A histidine set between two prolines marked the site on the target, the bacterial enzyme 2-amino-4-hydroxy-6-hydroxymethyldihydropteridine pyrophosphokinase. The binder was a helical miniprotein of 64 residues. All structures and changes in binding described here were computed, and none was measured.

Target sequence: MPVHIALGSNLGCSKKFLEEARKALRELPLKKMKCSSVLKSPPLLEMKQPDFLNQLIWGITSLEAEDLLIKCQAIEKRLGRIREKHWGPRTIDIDIITYGRQVSDSNTLKIPHPEMEKRAFVLIPLRELSPEWTHPVSGLSIDLLLEQWKQLSSEPLPEVLALERV

Starting binder: SEEWRSRAAFSASFLRYLIAKARELEREVEESGDEEAERKLEFALRLIRFLGRSYSEFMRILRQ

Predicted structure:
């Protein structure tokens, strides 16, 4: 089953946490992984909040959607245990954005992610990874979804960070 | 079915968001006549009409 998984981190070592999350996903396994460019979202009006880094991951899973969610939550917990303060900033968020063409609205799992149309840090990398993608409920193309965000959102456009190549 | 209820919920949420944006743009057009706001409003209204048809279809199915 092809899936899109969103990674987000708000720490100063955010690239390291994104790298550890990608490694953990590959070990599930998530096969044929493709990683989007990393996006940097500016803080809102709050001057003291750290920047967020976001990345979208595409891959193929043999796990059912609920089992994939459990695995993603376990990775979040493991990486979160590195934090110094238990009430400090979040270290990593791992969200399932899509699971094939499935539509689910259970108490534990909502697919596609119900806020994705409002989030440039999802829409921009989704267009990068899957330019032919259409929303399974609305039928809207990723291009049209990103255009609506650009036209209608009051949020600033995220900065696309250059890929670091090895 | 559960799938149809989920689709109706998704459509209704995004549709409400677009309607709120269109109302904001209507006020901007009325107050200033800004041509950019007019183009954005027309774009939002096209999306609202498209999703409104889809939403009405889902609601019709859920009733029967």
């Amino acid at each position: 089953m092809p899936v899109h998984i969103a990674l987000g981190s708000n720490l100063g070592c955010s690239k390291k946490f994104l790298e550890e999350a990608r490694k953990a996903l590959r070990e599930l396994p998530l096969k044929k992984m493709k990683c989007s460019s990393v996006l940097k979202s500016p803080p809102l009006l709050e001057m003291k909040q750290p920047d967020f880094l976001n990345q979208l991951i595409w891959g193929i899973t043999s796990l059912e959607a609920e089992d994939l969610l459990i695995k993603c939550q376990a990775i979040e917990k493991r990486l979160g245990r590195i934090r110094e303060k238990h009430w400090g900033p979040r270290t990593i968020d791992i969200d399932i954005i899509t699971y094939g063409r499935q539509v689910s609205d259970s108490n534990t799992l909502k697919i596609p992610h119900p806020e994705m149309e409002k989030r440039a840090f999802v829409l921009i990398p989704l267009r990068e990874l899957s330019p032919e993608w259409t929303h399974p409920v609305s039928g809207l193309s990723i291009d049209l979804l990103l255009e609506q965000w650009k036209q209608l959102s009051s949020e600033p456009l995220p900065e696309v960070l250059a890929l670091e190549r090895v | 079915s559960e799938e149809w209820r989920s689709r109706a919920a998704f459509s209704a949420s995004f549709l409400r968001y677009l309607i709120a944006k269109a109302r904001e743009l209507e006020r901007e057009v009325e107050e200033s006549g800004d041509e950019e706001a007019e183009r954005k409003l027309e774009f939002a209204l096209r999306l609202i009409r498209f999703l409104g048809r889809s939403y009405s279809e889902f609601m019709r199915i859920l009733r029967q």

Each mutant was built on, and compared with, the best design so far, called the baseline.

## Mutant 1

The first mutant changed binder serine 6 to isoleucine, leucine 18 to serine, alanine 44 to phenylalanine and leucine 47 to asparagine. The starting design had no reliable placement on the target, so no contacts could be assigned. Predicted binding was weaker, and the mutant was dropped. It also lacked a reliable placement, leaving the loss unexplained.

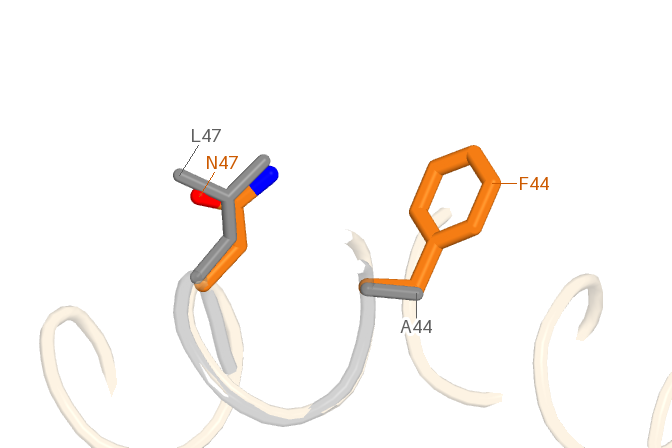
Leucine 47 to asparagine and alanine 44 to phenylalanine, with the old binder overlaid on the new pose, old side chains gray, new ones orange, and no target residue (blue in other close-ups) near enough to draw. Each close-up shows one of several predicted models, with close polar atoms joined by dashes; the description keeps to bonds found in a majority of the models.

## Mutant 2

Still in the starting design, serine 6 went to arginine and serine 54 to lysine. Predicted binding was much stronger, and this became the baseline. Arg6, in the first helix, lay against target Val103, Ser104 and Asp105 and hydrogen-bonded to the Val103 backbone. Lys54, in the second, only grazed target Val137 and Ser138. Anchoring to a loop may have helped, but neither mutation was isolated.

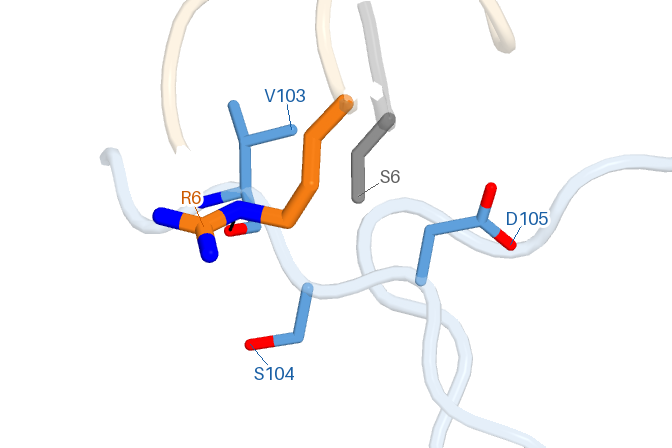
Serine 6 to arginine, with target Val103, Ser104 and Asp105.

## Mutant 3

Phenylalanine 14 to tyrosine was paired with lysine 40 to glycine. Phe14 had packed against target Glu117, Leu145 and Gln148, and Lys40 against Gln151. The pair was predicted to be strongly deleterious, and no dependable pose remained. A buried hydroxyl or a helix loosened by glycine could have been responsible.

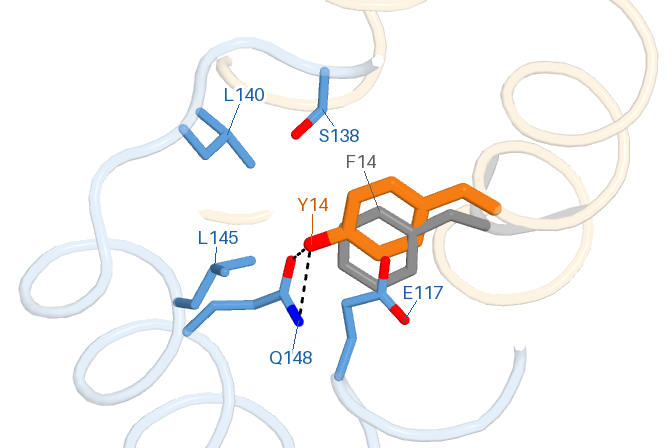
Phenylalanine 14 to tyrosine, with target Glu117, Leu145 and Gln148.

## Mutant 4

Two second-helix rings were replaced, phenylalanine 43 to lysine and phenylalanine 50 to leucine. Phe43 had rested on target Leu144, Glu147, Gln148 and Gln151, and Phe50 on Leu140. Predicted binding was far weaker, with no trustworthy pose. Losing flat aromatic surface, at one position or both, was a plausible cause.

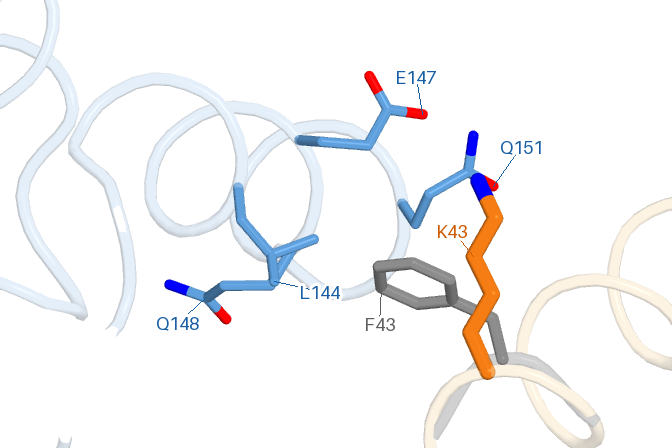
Phenylalanine 43 to lysine, overlaid on the earlier pose, with target Leu144, Glu147, Gln148 and Gln151.

## Mutant 5

Arginine 7 to lysine accompanied phenylalanine 43 to tyrosine. Arg7 had hydrogen-bonded to the target's Pro136 backbone and touched Val137, while Phe43 lay along the helix bearing Leu144. Though conservative, the mutations were predicted to be highly deleterious, and the binder's position became uncertain. Either the shorter lysine or the added hydroxyl might have disturbed a close fit.

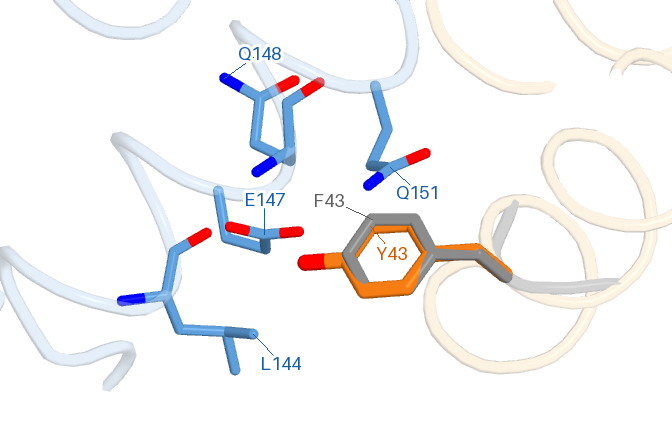
Phenylalanine 43 to tyrosine, overlaid on the earlier pose, with target Leu144, Glu147, Gln148 and Gln151.

## Mutant 6

Phenylalanine 50 to histidine altered the ring resting on target Leu140. The mutation was predicted to be neutral, and the baseline stayed. His50 kept that contact and hydrogen-bonded to the Ser138 backbone, perhaps offsetting its lower hydrophobicity.

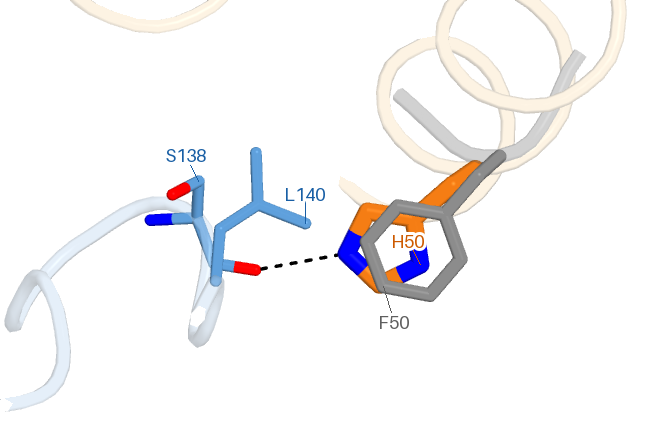
Phenylalanine 50 to histidine, with target Ser138 and Leu140.

## Mutant 7

Lysine 21 to glutamine removed a charge from a first-helix residue that only brushed target Leu152 and Ser154. Predicted binding was much weaker, and the binder could no longer be placed reliably. Such faint contacts did not explain so large a loss.

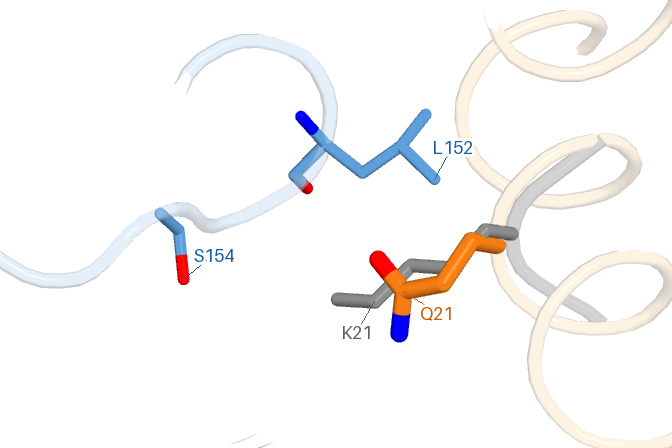
Lysine 21 to glutamine, with target Leu152 and Ser154.

## Mutant 8

Arginine 6 to alanine shortened the side chain that spanned target Val103 to Asp105 and bonded to the Val103 backbone. This was predicted to be strongly beneficial and gave a new baseline. Ala6 still touched Ser104 and Asp105, while binder Arg7 gained Val103 and binder Phe10 gained Ser104 and Asp105. The small, helix-favoring residue probably let its neighbors settle closer, outweighing the lost hydrogen bond.

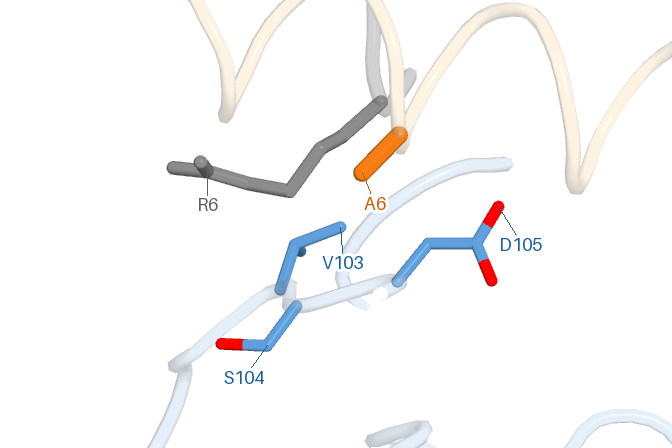
Arginine 6 to alanine, with target Val103, Ser104 and Asp105.

## Mutant 9

Alanine 6 to histidine was combined with leucine 47 to methionine. Ala6 had touched target Ser104 and Asp105, and Leu47 had touched Leu140. Predicted binding was far weaker. His6 added a hydrogen bond to the Asp105 backbone, but binder Phe10 lost Ser104, and Met47 met Gln148 instead of Leu140. Crowding at the loop or poorer hydrophobic packing may have been to blame.

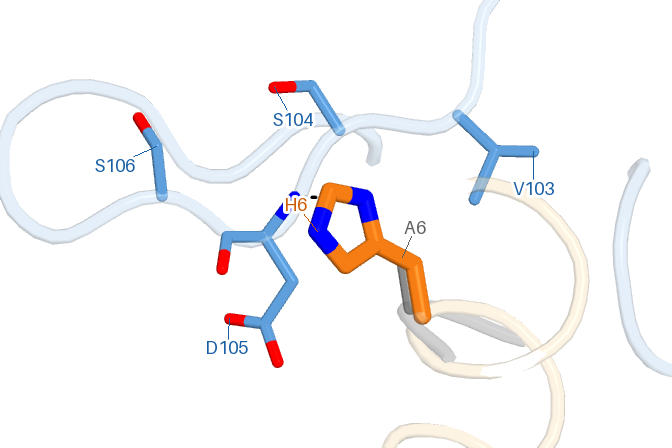
Alanine 6 to histidine, with target Val103 through Ser106.

## Mutant 10

Tyrosine 17 to tryptophan enlarged a first-helix ring lying against target Lys118. The prediction was for weaker binding. Trp17 kept Lys118 and also reached Leu152, so the contacts offered no clear explanation, although the larger ring may have fitted awkwardly.

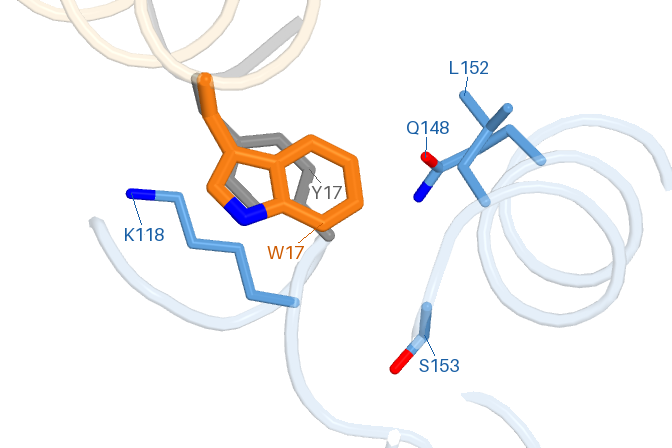
Tyrosine 17 to tryptophan, with target Lys118 and Leu152.

## Mutant 11

Serine 13 to arginine, alanine 20 to glycine, glutamate 36 to arginine and phenylalanine 50 to histidine were made together. Only Phe50 had held a steady contact, with target Leu140. The set was predicted to be beneficial and was carried forward as the baseline.

Arg13 formed a salt bridge with target Asp105 and packed on Pro114, though near the like charge of Lys110. His50 again met Leu140 and the Ser138 backbone, Gly20 and Arg36 made no lasting contact, and binder Phe10 lost Ser104. Since His50 alone had been neutral, the salt bridge was an attractive explanation, but it was never tested separately.

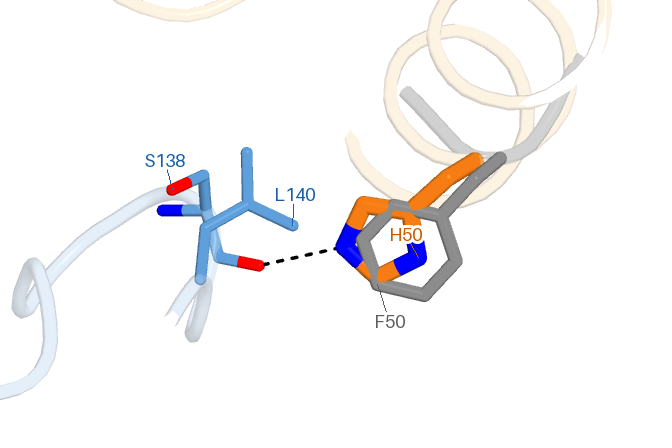
Phenylalanine 50 to histidine, with target Ser138 and Leu140.

## Mutant 12

Phenylalanine 10 to proline replaced a ring nestled among target Val103, Ile111, Pro112, Pro114 and Val137. Predicted binding was much weaker. Pro10 only skimmed Val103, Asp105 and His135, and binder Leu47 shifted from target Leu140 to Leu144. Proline probably both left a hydrophobic hollow unfilled and distorted the first helix.

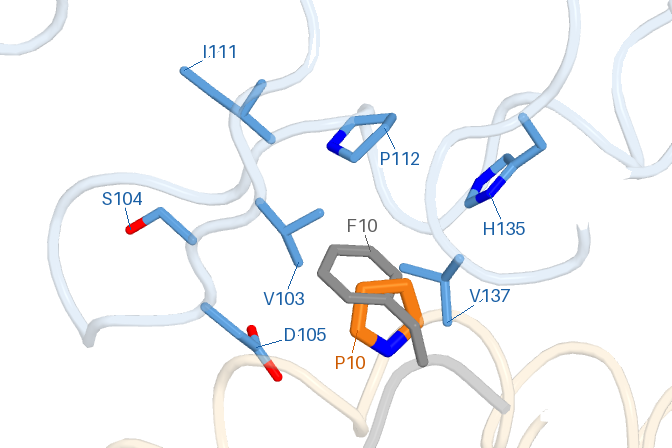
Phenylalanine 10 to proline, with target Val103, Ile111, Pro112 and Val137.

## Mutant 13

Phenylalanine 43 to arginine exchanged the ring covering target Leu144, Glu147, Gln148 and Gln151 for a charged chain. It was predicted to be deleterious. Arg43 made only a hydrogen bond to Gln151, and binder Phe14 lost target Leu145. A polar contact apparently could not replace broad packing.

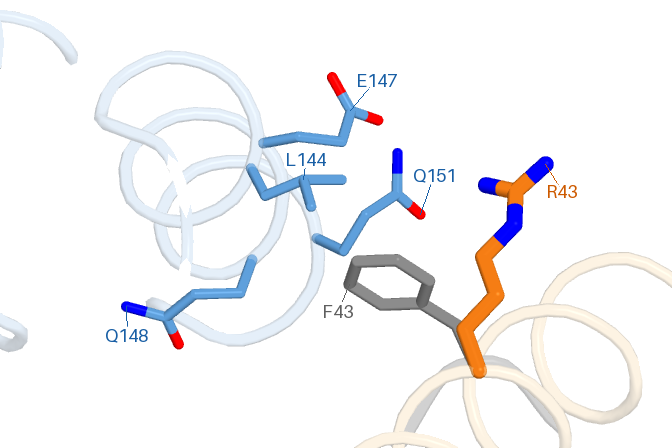
Phenylalanine 43 to arginine, with target Leu144, Glu147, Gln148 and Gln151.

## Mutant 14

This mutant took arginine 7 to valine, phenylalanine 14 to methionine, phenylalanine 43 to methionine and leucine 47 to aspartate. On the target, Arg7 had contacted Val103, Pro136 and Val137, the phenylalanines Glu117 and the helix from Leu144 to Gln151, and Leu47 Leu140 and Gln148. Predicted binding was far weaker, without a credible pose. Removing rings and putting a charge beside Leu140 were both plausible causes.

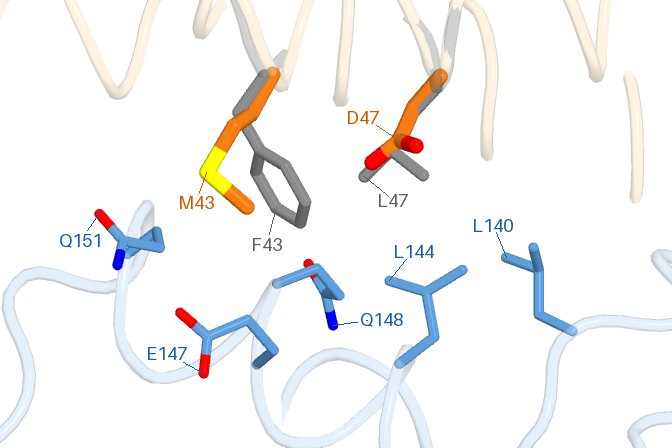
Phenylalanine 43 to methionine and leucine 47 to aspartate, overlaid on the earlier pose, with target Leu140, Leu144 and Gln148.

## Mutant 15

Phenylalanine 43 to tryptophan came with phenylalanine 58 to tyrosine. Phe43 had covered target Leu144, Glu147, Gln148 and Gln151, and Phe58 had touched Val137. Together they were predicted to be deleterious. Tyr58 kept Val137 and hydrogen-bonded to its backbone, but Trp43 retained only Glu147 and Gln148, and binder Phe14 again lost Leu145. This suggested, without proving, a poorer fit at position 43.

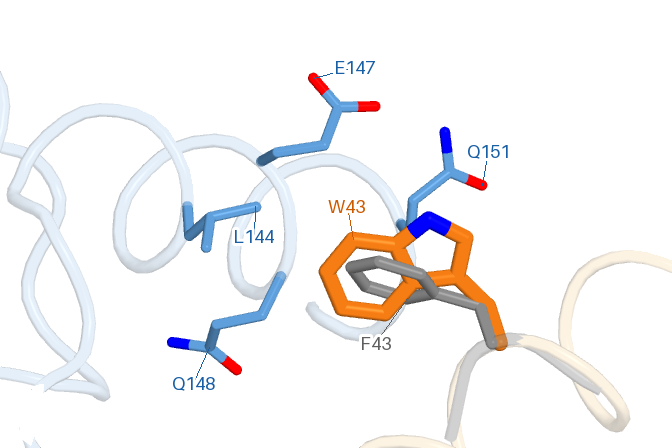
Phenylalanine 43 to tryptophan, with target Leu144, Glu147, Gln148 and Gln151.

## Mutant 16

Phenylalanine 14 to histidine was joined by leucine 18 to tryptophan. Phe14 had packed on target Glu117, Leu145 and Gln148, whereas Leu18 lightly touched Gln148 and Leu152. Predicted binding was much weaker, and no reliable pose emerged. A polar ring beside Leu145, or excess bulk a turn away, may have prevented close approach.

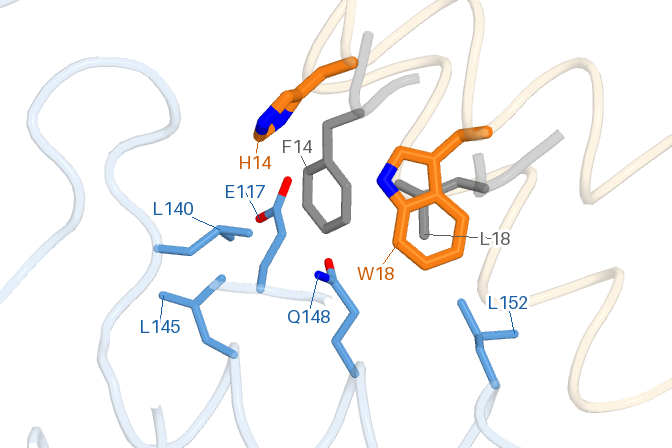
Phenylalanine 14 to histidine and leucine 18 to tryptophan, with target Glu117, Leu145, Gln148 and Leu152.

## Mutant 17

Arginine 7 to lysine was now made alone. Arg7 had packed on target Val103 and Val137 and bonded to the Pro136 backbone. Predicted binding was essentially unchanged, and the baseline stood. Lys7 kept the packing without the hydrogen bond, suggesting that the bond was dispensable. This implicated Tyr43 in mutant 5, although the baseline had since changed.

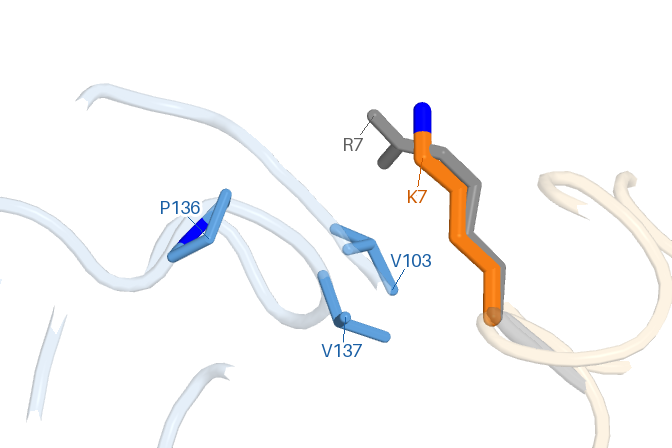
Arginine 7 to lysine, with target Val103, Pro136 and Val137.

## What the predictions favored

Mutant 11 was the best design overall, with a confidently modelled interface and much stronger predicted binding than the start. It carried Ala6, Arg13, Gly20, Arg36, His50 and Lys54.

Final binder: SEEWRARAAFSARFLRYLIGKARELEREVEESGDERAERKLEFALRLIRHLGRKYSEFMRILRQ

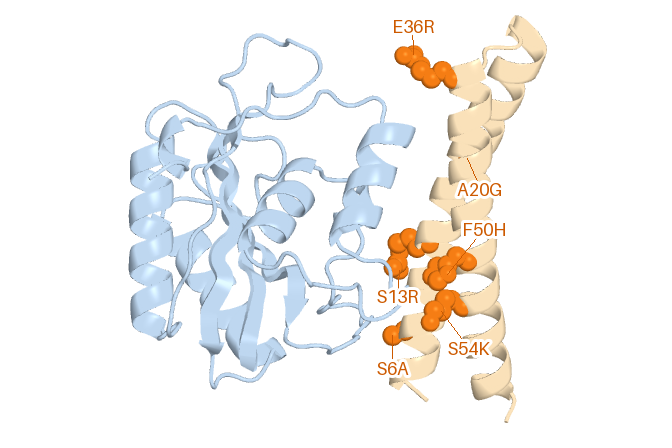
The final complex, with the target pale blue, the binder pale orange and side chains that differ from the start as orange spheres.

The predictions favored phenylalanine at binder position 10, among the target's hydrophobic loop residues, at 14, against Leu145, and at 43, along the Leu144 helix. Leucine suited position 47, beside Leu140, though it and Phe14 were changed only alongside other residues. Position 6 did best with alanine, 17 preferred tyrosine to tryptophan, and 21 preferred lysine, which in the final model hydrogen-bonded to the target's Leu152 backbone. Arginine or lysine served at 7, phenylalanine or histidine served at 50, and arginine at 13, facing Asp105, was a plausible asset.

The changes to avoid were proline at 10, glutamine at 21, arginine at 43 and, less certainly, bulk at 6 or any other replacement of the central phenylalanines. New hydrogen bonds did not improve predicted binding where they came at the expense of close packing.